Editing a nanobody against the quinol monooxygenase YgiN

The target is the quinol monooxygenase YgiN from Flavobacteriaceae, or possibly one domain of it. The site is a helical surface that mixes greasy side chains with charged ones.

Target sequence: MALVEVRSNKRSEFLNIMQEVALKTKEDHYCEKFEIYQDVENENIFSFFGSWKNPNGFRMHLKSDQFTMVLIALKLLKKNPEIRYFKNQMTMGIHGLKELRNILQAH

Starting nanobody: QVQLQESGGGLVQPGGSLRLSCAASGTTVLSRIMGWYRQAPGKERELVASIYLSGIAYYAESVEGRFTISRDNVKNTLYLQMNSLKPEDTAMYYCRDYSRGSWGQGTQVTVSS

Predicted starting complex, target first:
Amino acid sequence: MALVEVRSNKRSEFLNIMQEVALKTKEDHYCEKFEIYQDVENENIFSFFGSWKNPNGFRMHLKSDQFTMVLIALKLLKKNPEIRYFKNQMTMGIHGLKELRNILQAH
Amino acid sequence: QVQLQESGGGLVQPGGSLRLSCAASGTTVLSRIMGWYRQAPGKERELVASIYLSGIAYYAESVEGRFTISRDNVKNTLYLQMNSLKPEDTAMYYCRDYSRGSWGQGTQVTVSS
Repeated sequence: MALVEVRSNKRSEFLNIMQEVALKTKEDHYCEKFEIYQDVENENIFSFFGSWKNPNGFRMHLKSDQFTMVLIALKLLKKNPEIRYFKNQMTMGIHGLKELRNILQAH
Repeated sequence: QVQLQESGGGLVQPGGSLRLSCAASGTTVLSRIMGWYRQAPGKERELVASIYLSGIAYYAESVEGRFTISRDNVKNTLYLQMNSLKPEDTAMYYCRDYSRGSWGQGTQVTVSS
């Protein structure tokens, strides 16, 4: 996951590059998900969420053409991006959260 | 299939300069993102620089400040201006069209005294 703030006069250029990145990344057989979100309160703030089937798939992505396009897009940022890498992550729906809440409230 | 032709390589002394060119065959338009890579003997091909249609560019740390990537969108030609050349810059240089995944045949750059 990456969180970025784009310079205000570069937002359209950034989105153009990142849309092409998303299209090429979705062609990657190891890519399960690649999504771009915009902050509802600040139109220059974006987050990117990507998941790959395994660590080798992600390492191949880092060597890819689409990642080179990401490096170009990063030149349009106001400040250094916040980038987070997660491995072996748990997923739960609202049911899982309600069950955790019930467990916590019992004590 | 796009064919790319690199030119401008040669033998140069340390501290010298070269300008590489890359043209697509026929009337083919260069992709919105283009790049230069290099491969020294016994090494993997590595990114040197890449450029977006607008002129925004990325450079490898080893060449930043010495090399300049540029493109002429009317002529559909990609350039690499290489200044302050070092023996470590000796390699076969390739241009790449990122949307099509195409490579050129390469042009040799040799930096030696």

Numbering runs sequentially along each chain and follows no antibody scheme. Every structure and binding effect described here is a computed prediction, with no measurement behind it.

The starting nanobody lays I33 and Y98 against target M69, Y52 against target I17, and I56 and Y58 along target L71, I72, K75 and L76. Binder S54 hydrogen-bonds to target E13, binder R32 and S99 engage E20, and binder R96 pairs with D65. Each step edits binder residues in the parent sequence, meaning the best design so far.

The first step is I33L/Y58R/G101F, and predicted binding strength falls far below the parent's. In the parent, I33 in CDR1 rests on target M69, Y58 in CDR2 rests on L71, and G101 in CDR3 grazes D65. The variant has no reliable pose. A charge beside leucine or a ring in place of glycine could be costly, but the edits cannot be separated.

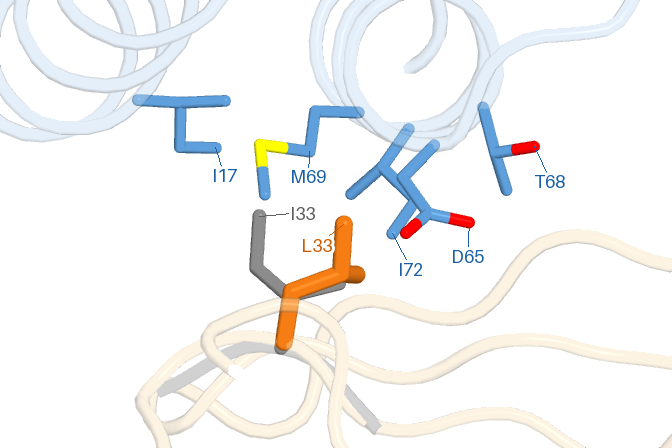
I33L laid onto the earlier pose near target I17, T68, M69 and I72, with the old side chain gray, the new one orange and target residues blue. These views use one predicted model apiece and draw its polar contacts as dashes; the discussion ignores those that don't recur across predictions.

Variant R96H/Y98L, in CDR3, is predicted to enhance affinity. Histidine trades arginine's salt bridge to target D65 for a hydrogen bond and still packs there. Leucine keeps tyrosine's packing on D65, T68 and M69 but loses a backbone hydrogen bond to K24. Elsewhere, binder E44 gains a salt bridge to target K63. Smaller side chains may settle more easily here, though neither edit can take the credit alone. This variant becomes the parent sequence.

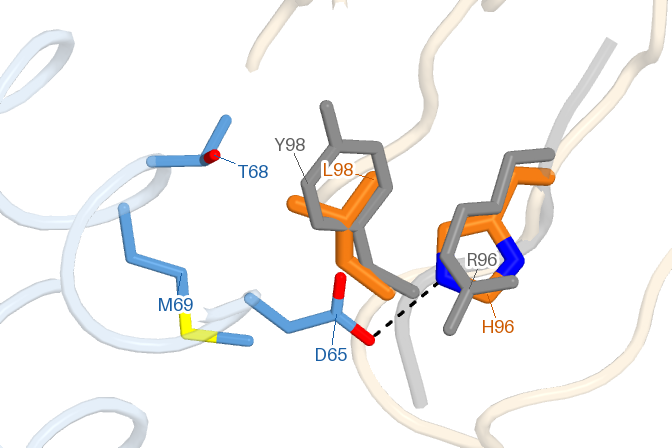
Y98L and R96H beside target D65, T68 and M69.

For L98F, the computed affinity declines. Phenylalanine covers the same target D65, T68 and M69 and restores the backbone bond to K24, while binder Y37 gains a hydrogen bond to D65. However, binder S50 loses its packing on target I72. The ring may shift the nanobody unfavorably, so added hydrogen bonds do not guarantee a gain. Leucine stays.

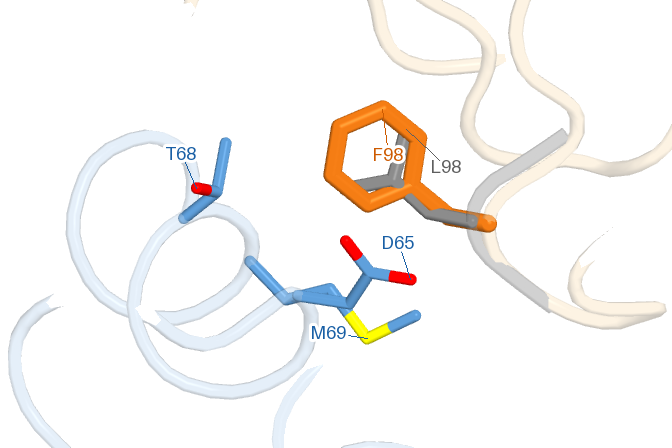
L98F beside target D65, T68 and M69.

With I56R, the binder is expected to hold the target much less firmly. The parent's I56, in CDR2, packs on target K75 and L76, whereas the variant finds no convincing placement. A long, positive side chain probably suits neither the neighboring lysine nor the greasy leucine. The edit is dropped.

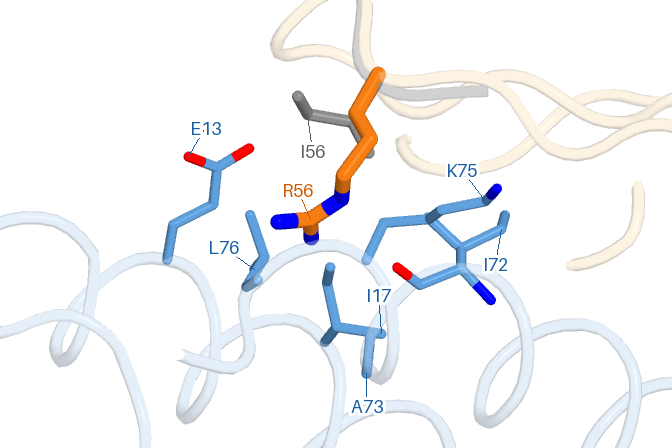
I56R laid onto the earlier pose near target E13, I72, K75 and L76.

Think of A57E/Y58S as a predicted downgrade to binding. Glutamate at CDR2 position 57 only brushes target K75, as alanine does, and forms no salt bridge. Serine at 58 hardly reaches target L71 and I72, which tyrosine covers. That lost hydrophobic cover is a plausible cause, and the parent stands.

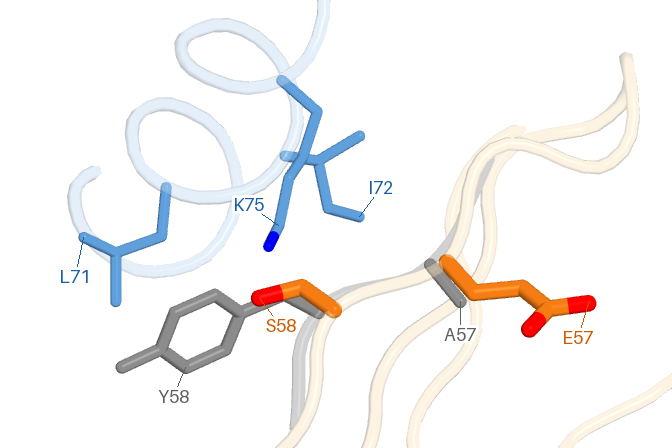
Y58S and A57E beside target L71, I72 and K75.

Judged against the parent, the modelled hold of A57F/Y58F is looser. Even a large ring at 57 merely skims target K75. F58 keeps L71 but leaves I72, which binder Y52 picks up. These small changes do not clearly explain the loss, and neither edit is kept.

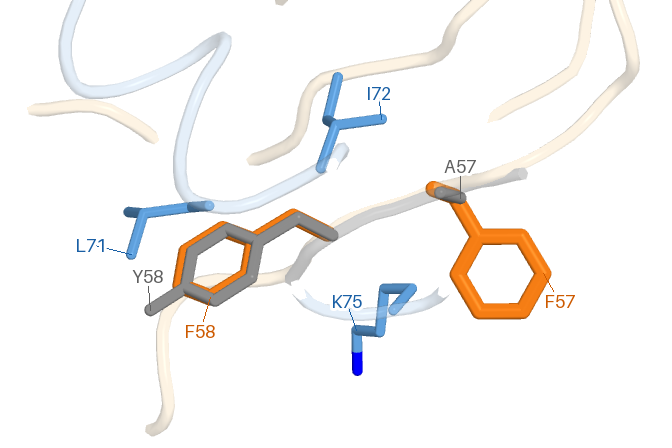
Y58F and A57F beside target L71, I72 and K75.

Predicted binding strength for L98I seems about level with the parent's. Isoleucine packs on target D65, T68 and M69 just as leucine does, and binder Y52 gains contact with I72. This spot apparently accepts either branching pattern in a medium-sized aliphatic side chain. With no clear gain, leucine remains.

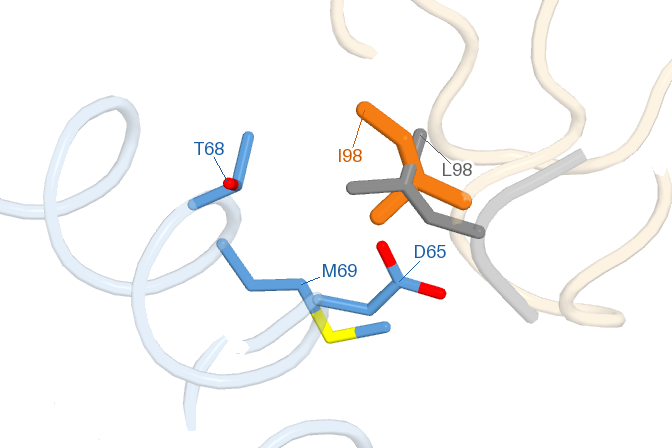
L98I beside target D65, T68 and M69.

Variant A57S is predicted to roughly preserve affinity. Both alanine and serine make only glancing contact with target K75, so the added hydroxyl seems to have little to work with. The parent keeps alanine.

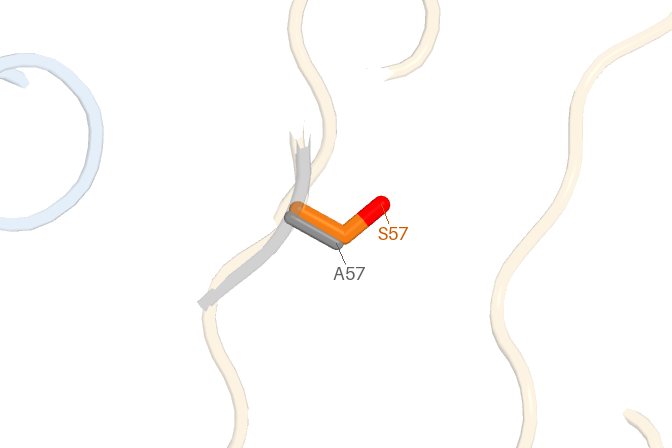
A57S, with no target residue close enough to be drawn.

For I56T, the computed affinity improves. Isoleucine packs on target K75 and L76, while threonine packs on I72 and L76 and adds a hydrogen bond to E13. Threonine is branched like isoleucine but carries a hydroxyl, which probably suits this boundary between a greasy patch and an acidic residue. The edit joins the parent sequence.

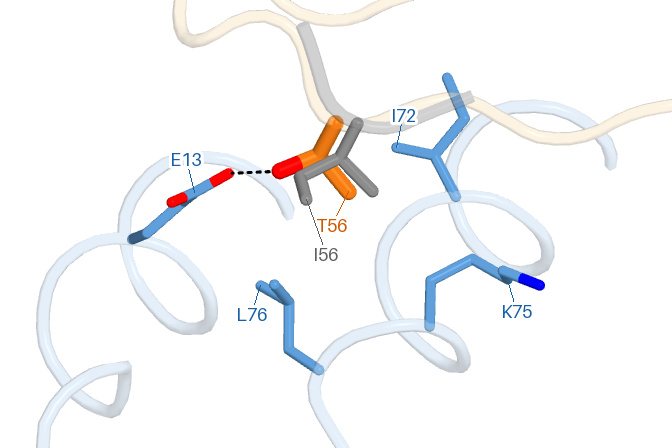
I56T beside target E13, I72, K75 and L76.

With R32H/T56H, the binder is expected to grip the target far more weakly. In the parent, R32 in CDR1 now scarcely meets target E20, while T56 bonds to E13 and packs on I72 and L76. No trustworthy pose emerges for the variant. Histidine may be too bulky for threonine's niche, although R32H could contribute. Both edits are discarded.

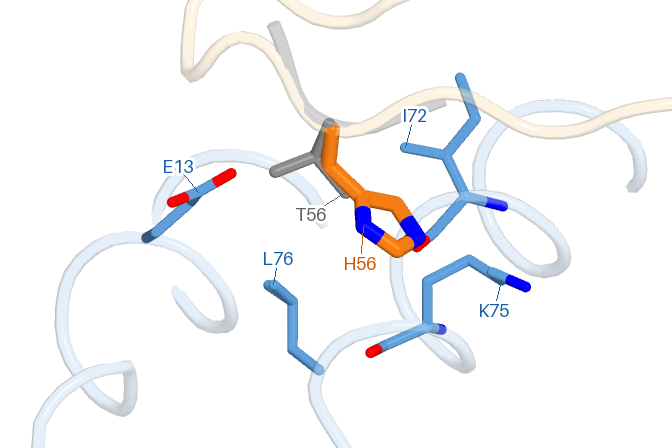
T56H laid onto the earlier pose near target E13, I72, K75 and L76.

Think of L53I/H96R/S99I as roughly neutral for predicted binding. Position 53, in CDR2, has no lasting target contact with either residue. Arginine at 96 replaces histidine's hydrogen bond and packing on target D65 with a salt bridge. In CDR3, I99 gives up serine's hydrogen bond to E20, packs on it instead, and makes a backbone bond to K24. Binder L98 loses target M69. Gains and losses may cancel, and the parent is unchanged.

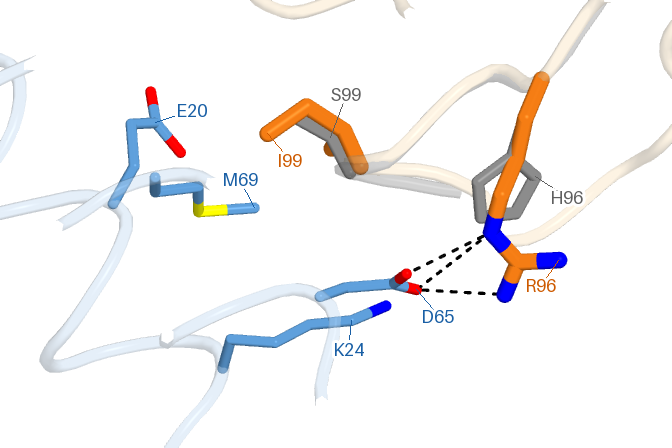
S99I and H96R beside target E20, K24, D65 and M69.

Against the parent, the modelled hold of R32K/I33T/S50P is firmer. Lysine at 32, like arginine, stays at the fringe of target E20. Threonine at 33 turns isoleucine's packing on E20 into a hydrogen bond while keeping M69. Proline at 50, in CDR2, extends serine's packing on I72 to T68 as well. Target I72 also gains binder Y52 and loses binder Y58. A hydroxyl facing the acid and a nonpolar ring against the helix both make chemical sense, but their shares are unknown. All three edits are carried forward.

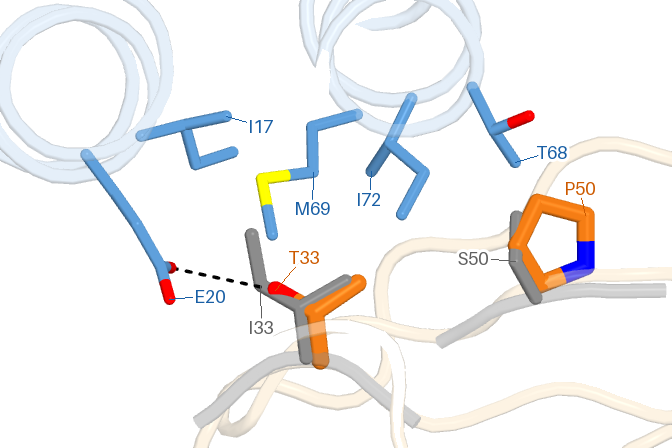
I33T and S50P beside target I17, E20, T68, M69 and I72.

Predicted binding strength for L53I/S99I is far lower than for this new parent. Position 53, previously free of steady contact, now packs on target K24, Q66 and M69 and bonds to E20 through its backbone. I99 abandons serine's bond to E20 and lands on T68, and binder T33 loses its E20 bond too. Such different partners suggest that the nanobody has shifted on the target. The pair is tolerated earlier alongside H96R, so its effect appears to depend on the surrounding sequence. It is not kept.

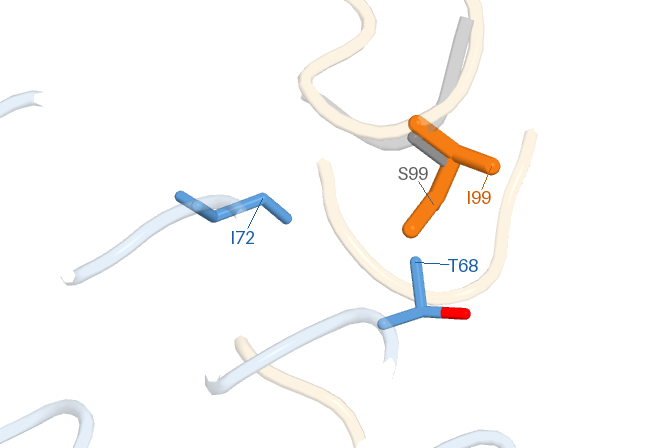
S99I beside target T68 and I72, with the old binder laid onto the new pose.

Variant Y52W/S54L/L98N is predicted to lower affinity sharply. In the parent's CDR2, Y52 packs on target E13, I17 and I72 and S54 bonds to E13, while L98 in CDR3 packs on D65 and T68. The variant yields no dependable pose. A bigger ring, a lost hydroxyl and a polar replacement for leucine could each do harm, and all are set aside.

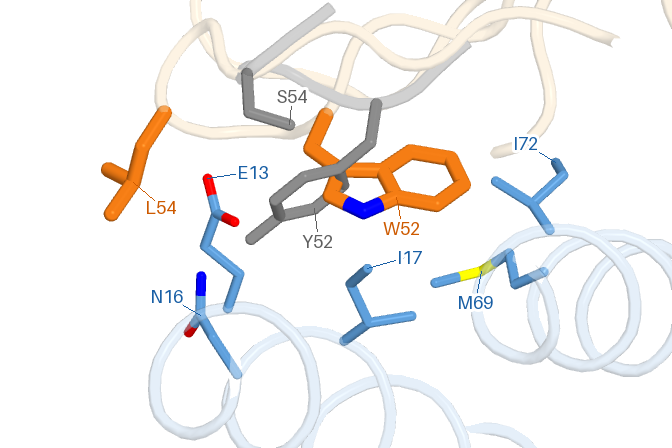
Y52W and S54L with target E13, N16, I17, M69 and I72.

For S54H/A57D, the computed affinity drops. Histidine at 54 loses serine's hydrogen bond to target E13 and finds no steady partner. Aspartate at 57 turns a faint touch on target K75 into a backbone hydrogen bond, which apparently does not compensate. The parent stands.

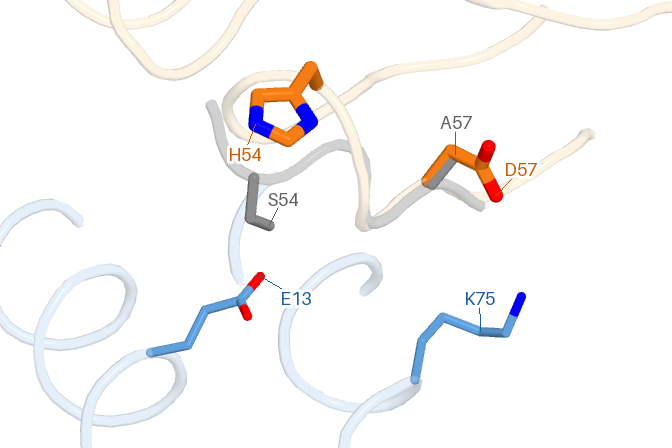
A57D and S54H beside target E13 and K75.

With H96R alone, the binder is expected to hold the target about as firmly. A salt bridge to target D65 replaces histidine's hydrogen bond and packing, so either kind of partner seems to serve. This hints that Y98L matters more in the earlier R96H/Y98L gain, although the background has changed since. Histidine stays.

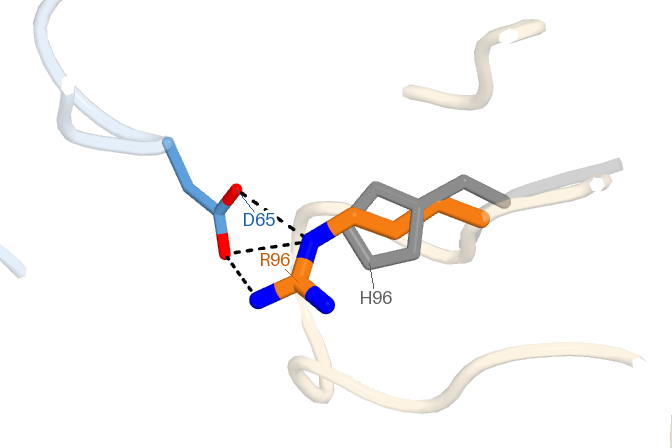
H96R beside target D65.

The best design overall carries R32K/I33T/S50P/I56T/R96H/Y98L. It is predicted to bind far better than the starting nanobody, with moderate confidence in the modelled interface.

Final sequence: QVQLQESGGGLVQPGGSLRLSCAASGTTVLSKTMGWYRQAPGKERELVAPIYLSGTAYYAESVEGRFTISRDNVKNTLYLQMNSLKPEDTAMYYCHDLSRGSWGQGTQVTVSS

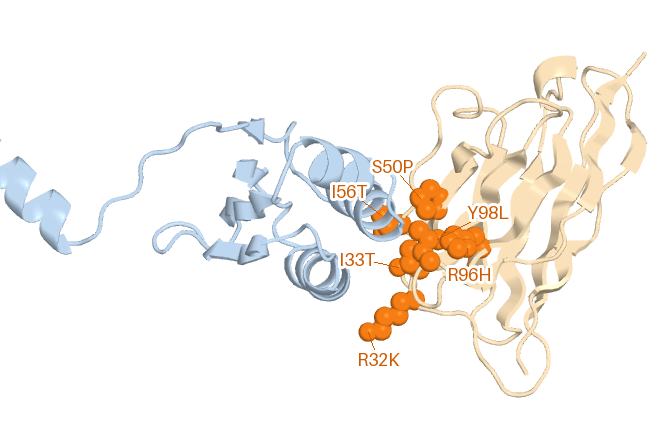
The final complex, with the target pale blue, the binder pale orange and side chains that differ from the start as orange spheres.

The predictions favor a binder that covers the target's greasy patch with well-fitted side chains and meets the surrounding acids with hydrogen bonds. Binder L47, P50 and L98 cover target T68, while Y52 covers I17 and I72 and Y58 covers L71. At binder position 98, leucine or isoleucine is preferred to phenylalanine. Small hydroxyl-bearing residues serve the acids, with binder S54 and T56 facing target E13, and binder T33 and S99 facing E20. The threonines also pack on the patch, and the evidence is clearest for T56, which is tested alone. Target D65 accepts histidine or arginine at binder position 96.

The predictions argue against arginine at binder position 56 and, less directly, against histidine there, bulky replacements for S54 or giving up Y58. Position 57 offers little, and new hydrogen bonds or salt bridges are no sure gain when they come at the cost of existing packing.